The target is a SET domain-containing protein from Spongiibacteraceae.

Target sequence: MAKCYQVGKSEIHGKGLFARQDIAQGALLGICATRAVNEAGLHTLTMSDGSLVDVTCSLKYINHHKSLNVIYYDDFSVVALRNISAGEELLHDYGDEWP

Starting minibinder sequence: SSPNLFQRLMEILKGKSEEVAFELFRELRKFIRQKGLDVSDEDIEEFLKSQPELKLSDEQKEQVLEVLKEEAAEFKEMLEENADEDDDD

All structures and outcomes described here are computed, with the effect of each swap inferred from a predicted complex and never measured.

## Candidate 1: F75Y/D86E

In the starting design, which is the first incumbent, Phe75 of helix 4 rests against the target's Leu28 and Ile31, while the binder's loop residue Asp86 has no stable partner. F75Y/D86E is predicted to impair binding severely, and no reliable complex emerges. The tyrosine is the likelier cause, since its hydroxyl could be costly to bury against aliphatic side chains, but the swaps are not tested separately.

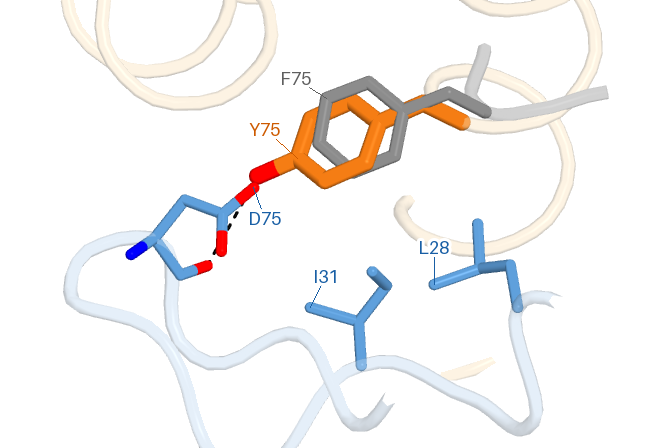
F75Y near target Leu28, Ile31 and Asp75, with the old side chain in gray, the new one in orange and target residues in blue. In every panel, a dashed line is a polar contact in that particular model; the text goes by what most predictions agree on, which may be fewer bonds.

## Candidate 2: K30E/R33I

Both swaps fall in helix 2. Lys30 only grazes the target's Asp74 and Asp75, whereas Arg33 lies against that Asp75 and hydrogen-bonds to its backbone. The candidate ranks about level with the incumbent, which stays. Glu30 makes no lasting contact, Ile33 keeps the packing without the hydrogen bond, and the binder's Asp89 gains a hydrogen bond to target Tyr61. Neither positive charge appears essential, although the new bond could mask a small loss.

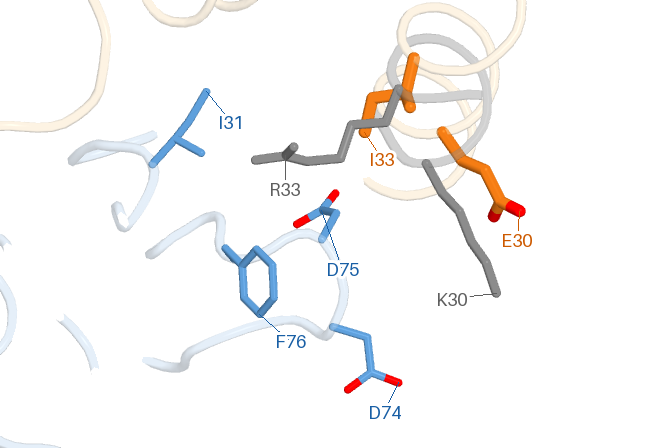
K30E and R33I beside target Ile31, Asp74, Asp75 and Phe76.

## Candidate 3: K30M/M78Y

K30M alters the same marginal lysine, and M78Y replaces a helix 4 methionine that lies along the target from Leu28 to Ile31. By the model, this candidate is far less likely to bind, and its placement is uncertain. Because Lys30 has already been replaced without apparent harm, suspicion falls on Tyr78. A rigid ring may not fit where flexible methionine follows the surface over the target's Gly30.

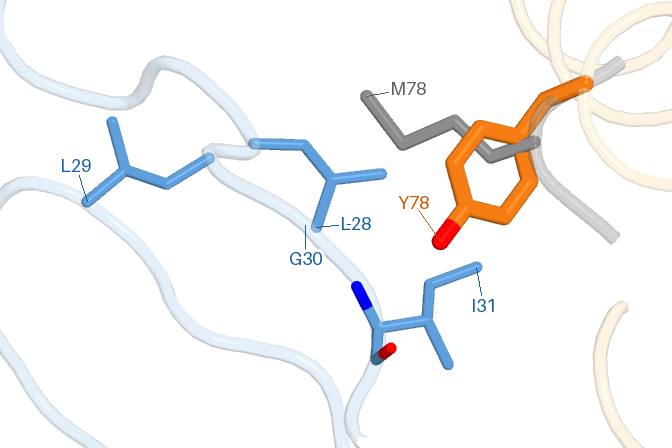
M78Y laid onto the incumbent's pose, with target Leu28, Leu29, Gly30 and Ile31.

## Candidate 4: E71I/L79F

In helix 4, Glu71 brushes the target's Leu28, and Leu79 sits against the target's Ile31. E71I/L79F ranks worse. Ile71 finds no partner, and although Phe79 still reaches Ile31, the binder's Phe75 no longer does. Packing is also lost between binder Phe22 and target Gly26, and between binder Arg33 and target Asp75. The larger ring may shift the binder enough to loosen these neighboring contacts.

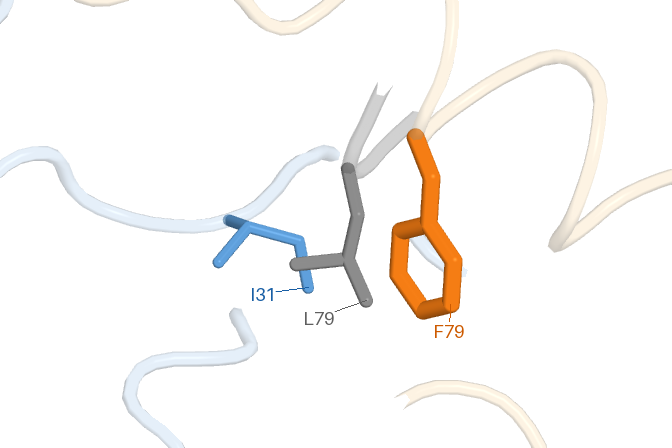
L79F beside the target's Ile31.

## Candidate 5: R26E/F75N

Arg26 of helix 2 leans on the target's Tyr73 and forms a salt bridge with Asp74, while the binder's Phe75 covers target Leu28 and Ile31. R26E/F75N is expected to reduce affinity sharply, and the model cannot place the binder with confidence. Either swap could be responsible: glutamate brings negative charge toward an acidic loop, and asparagine offers a small polar group to a hydrophobic patch.

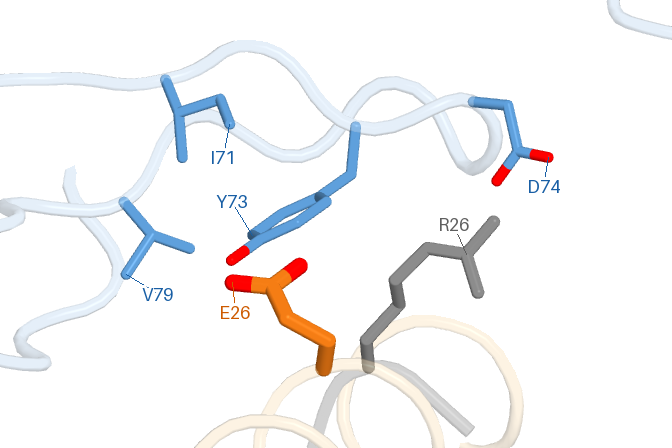
R26E laid onto the incumbent's pose, with target Ile71, Tyr73, Asp74 and Val79.

## Candidate 6: N4E/R26A

The binder's loop residue Asn4 touches target Ala24 and hydrogen-bonds to the backbone of Gln25. N4E is paired with R26A, which removes the arginine that meets target Tyr73 and Asp74. Predicted binding is essentially unchanged, and the incumbent is retained. Glu4 has no consistent contact, while Ala26 still touches Tyr73. Both the Asn4 contacts and the salt bridge therefore look dispensable, unless the two swaps offset each other.

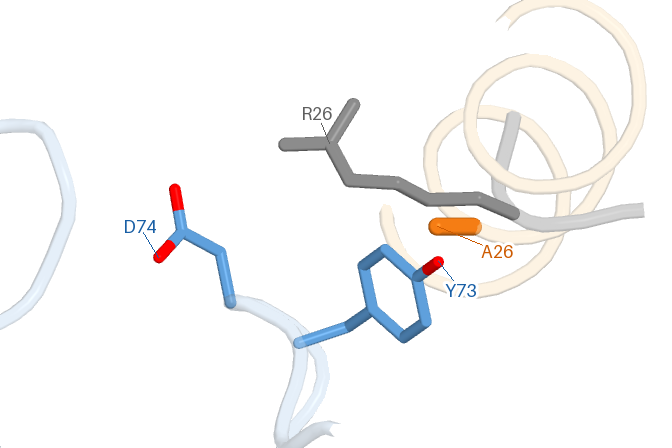
R26A next to target Tyr73 and Asp74.

## Candidate 7: E18L/R33M

Glu18 of helix 2 hydrogen-bonds to the target's Gln25, and the binder's Arg33 engages target Asp75. The model judges E18L/R33M less likely to bind. Leu18 only skims Gln25, Met33 holds no contact, and the binder's Asn4 slips off target Ala24. These hydrophobic side chains seem to give up polar interactions without earning any packing in return.

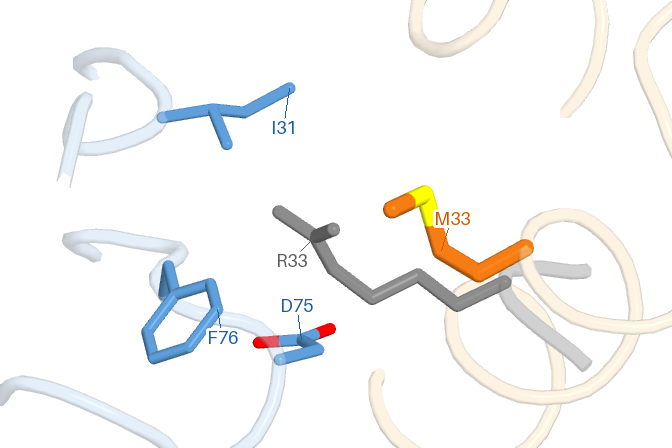
R33M with target Ile31, Asp75 and Phe76.

## Candidate 8: R29H/L79A

Arg29 of helix 2 forms a salt bridge with the target's Asp75 and both packs against and hydrogen-bonds to Ser77. The binder's Leu79 contacts target Ile31. R29H/L79A ranks far worse and yields no dependable structure of the complex. Histidine, shorter and mostly uncharged, probably cannot reproduce the arginine's interactions, and alanine would leave Ile31 less covered. The share of each is unknown.

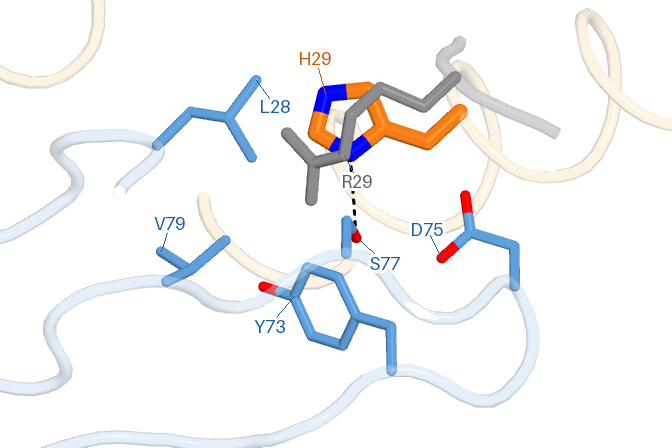
R29H among target Leu28, Tyr73, Asp75, Ser77 and Val79.

## Candidate 9: E18T/R33T

Threonine replaces both Glu18 and Arg33, the binder's hydrogen-bonding partners for target Gln25 and Asp75. The ranking hardly moves, so the incumbent stands. Neither threonine keeps a contact, which suggests that both hydrogen bonds are optional. Their loss alone thus cannot explain candidate 7. Small polar residues may suit these sites better than the leucine and methionine pair, though the contacts do not settle this.

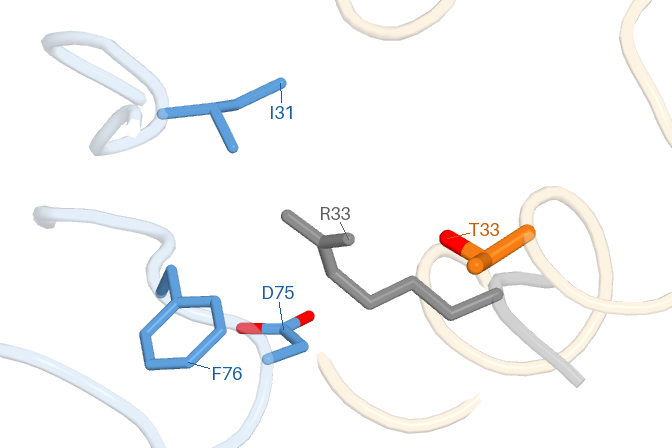
R33T with target Ile31, Asp75 and Phe76.

## Candidate 10: R26Y/R29Y

These swaps replace the binder's two arginines that form salt bridges with target Asp74 and Asp75. A large drop in affinity is predicted, with no trustworthy binding arrangement. Since the Arg26 bridge could be spared in candidate 6, the likelier explanations are the loss of Arg29 or crowding from two aromatic rings a helical turn apart.

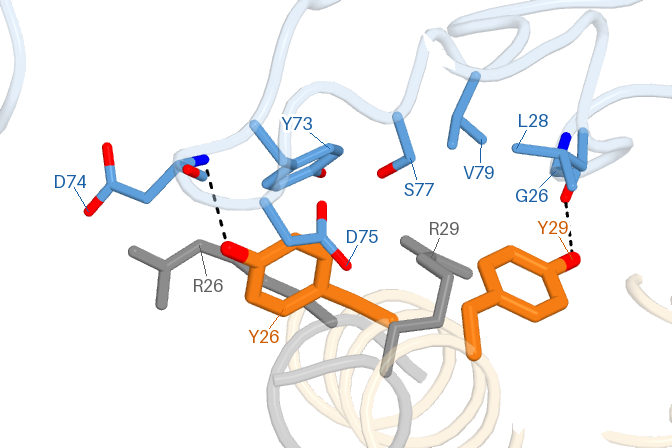
R26Y and R29Y facing target Gly26, Leu28, Tyr73, Asp74, Asp75, Ser77 and Val79.

## Candidate 11: F6V/R26H

Phe6 of helix 1 lies over the target's Gln25 and Gly26, and the binder's Arg26 meets target Tyr73 and Asp74. F6V/R26H is much less likely to bind, according to the model, which finds no convincing way to seat it. Glycine leaves the target's backbone exposed to a flat ring, and valine may be too short to cover it. A poor fit of histidine beside Tyr73 could also contribute.

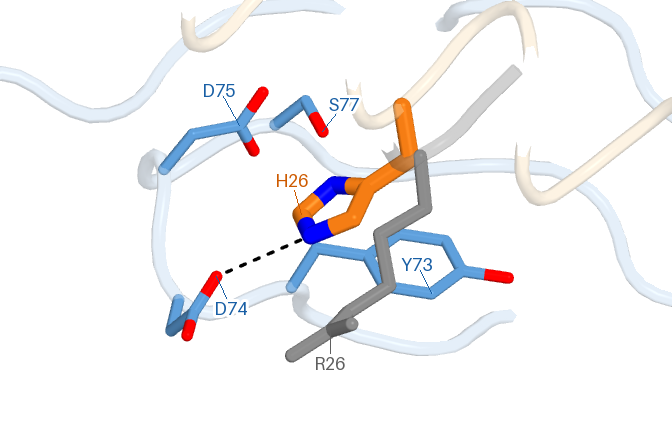
R26H near target Tyr73, Asp74, Asp75 and Ser77.

## Candidate 12: R33I/M78S

R33I again changes the binder's contact with target Asp75, now alongside M78S at the methionine spanning target Leu28 to Ile31. The pair is predicted to impair binding. Ile33 has no steady partner this time, and Ser78 barely reaches Leu28. The binder's Arg29 also loses target Ser77, and its Asn4 loses target Ala24. As R33I was tolerated in candidate 2, the missing methionine packing is the more probable cause.

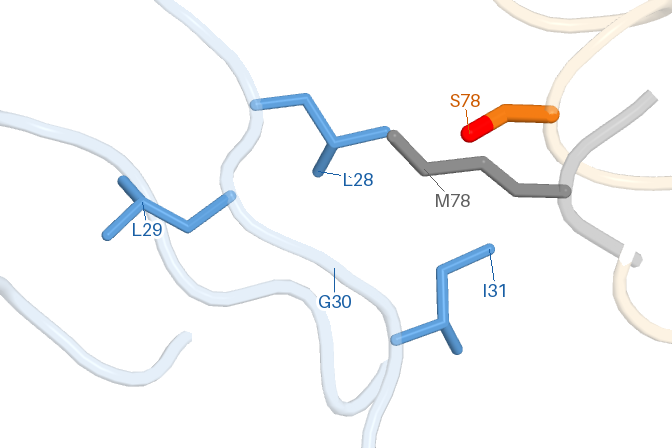
M78S with target Leu28, Leu29, Gly30 and Ile31.

## Candidate 13: F6Q/R33N

F6Q removes the binder's ring from target Gln25 and Gly26, and R33N shortens the side chain that meets target Asp75. This candidate ranks far below the incumbent, and its interface cannot be modelled reliably. Position 33 has already accepted a small polar residue, so the evidence points to Gln6, which lacks the broad nonpolar face of phenylalanine.

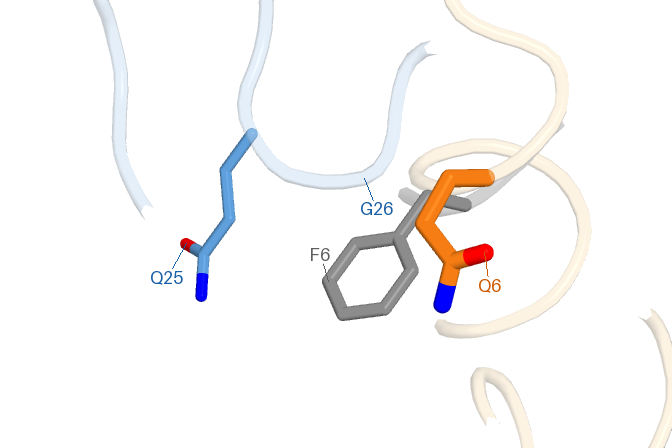
F6Q beside target Gln25 and Gly26.

## Candidate 14: F6L/M78G

These swaps alter two packing sites, with Phe6 on target Gln25 and Gly26 and Met78 on target Leu28 to Ile31. Affinity is expected to fall steeply, and no well-defined complex is obtained. Leucine remains hydrophobic but is not flat, while glycine removes the side chain altogether and may destabilize helix 4. Either or both could account for the result.

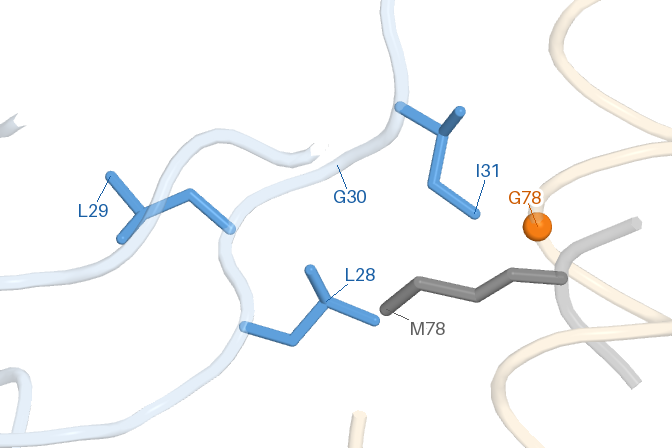
M78G with target Leu28, Leu29, Gly30 and Ile31.

## Candidate 15: E18Q/R26L

E18Q neutralizes the binder's partner for target Gln25, and R26L puts a branched hydrophobic residue where arginine meets target Tyr73 and Asp74. Predicted binding is greatly impaired, leaving the binder's position unresolved. Earlier candidates did without both the Glu18 hydrogen bond and the Arg26 salt bridge, so lost contacts explain little. Leucine may be too bulky near the helix backbone to fit beside Tyr73.

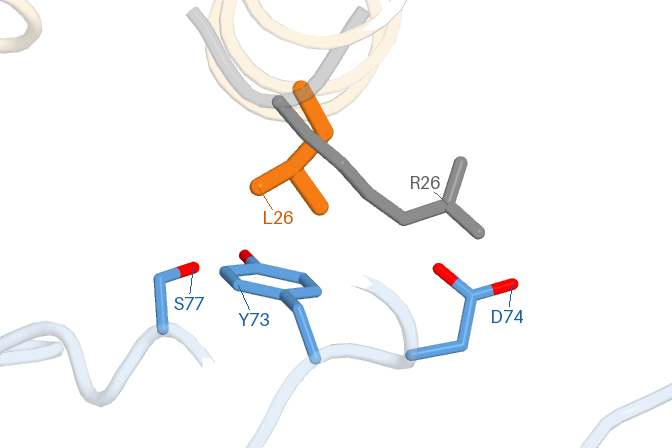
R26L laid onto the incumbent's pose, with target Tyr73, Asp74 and Ser77.

## Candidate 16: R26A/E62Q

R26A once more removes the arginine facing target Tyr73 and Asp74, here with E62Q at a helix 4 position that has no stable target contact. The candidate ranks better and becomes the incumbent, carrying both swaps forward. Ala26 keeps its contact with Tyr73, Gln62 stays unengaged, and the binder's Arg29 now also packs against target Asp75. Alanine may give Arg29 room to settle. However, R26A brought no gain when paired with N4E, so it cannot be credited alone.

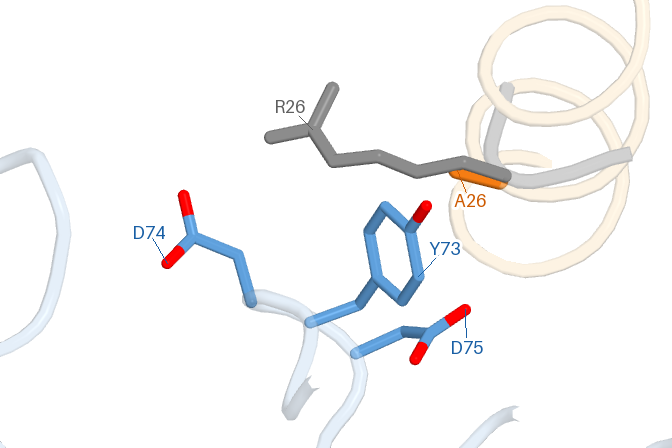
R26A with target Tyr73, Asp74 and Asp75.

## Candidate 17: F6W/E19K

On the new incumbent, F6W enlarges the ring over target Gln25 and Gly26, and E19K reverses the charge of a helix 2 residue with no regular partner. The pair is expected to enhance affinity, and both swaps are kept. Trp6 retains its predecessor's contacts, Lys19 reaches the target's Trp98, and the binder's Arg33 adds packing against target Phe76. The broader indole may cover the backbone more fully, and lysine's long chain suits an aromatic face, but their contributions cannot be separated.

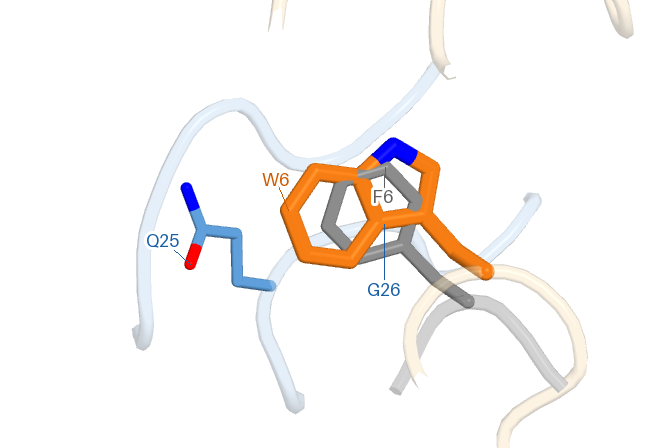
F6W over target Gln25 and Gly26.

## The final design

The best design overall is candidate 17, which differs from the start by F6W/E19K/R26A/E62Q. It ranks far better than the starting design, and its interface is predicted with confidence.

Final sequence: SSPNLWQRLMEILKGKSEKVAFELFAELRKFIRQKGLDVSDEDIEEFLKSQPELKLSDEQKQQVLEVLKEEAAEFKEMLEENADEDDDD

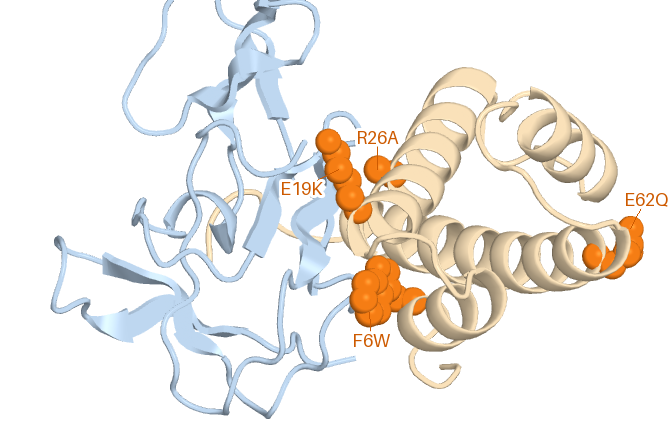
The final complex, with the target in pale blue, the binder in pale orange and the side chains that differ from the start as orange spheres.

## What the predictions favor

The predictions favor nonpolar cover for two parts of the target. Gln25 and Gly26 suit a large aromatic residue at binder position 6, supported by the binder's Phe22, which was never varied and contacts target Gly26, Val79, Leu81 and Trp98. The target's Leu28 and Ile31 suit the helix 4 group of Phe75, Met78 and Leu79. Every candidate that altered this group, or made position 6 nonaromatic, ranked worse, although always with a second swap present.

At the target's acidic loop, the model favors keeping the binder's Arg29 for Asp75 and Ser77. Binder position 26 accepts alanine or the original arginine against target Tyr73, whereas glutamate, tyrosine, histidine and leucine appear only in much poorer candidates. Lysine at binder position 19 offers a further contact with target Trp98. Binder positions 4, 18, 30 and 33 are more permissive, though leucine at 18 together with methionine at 33 is disfavored. The changes most worth avoiding are those that shrink, crowd or add polarity to the helix 4 contacts, remove the ring at position 6, or replace Arg29.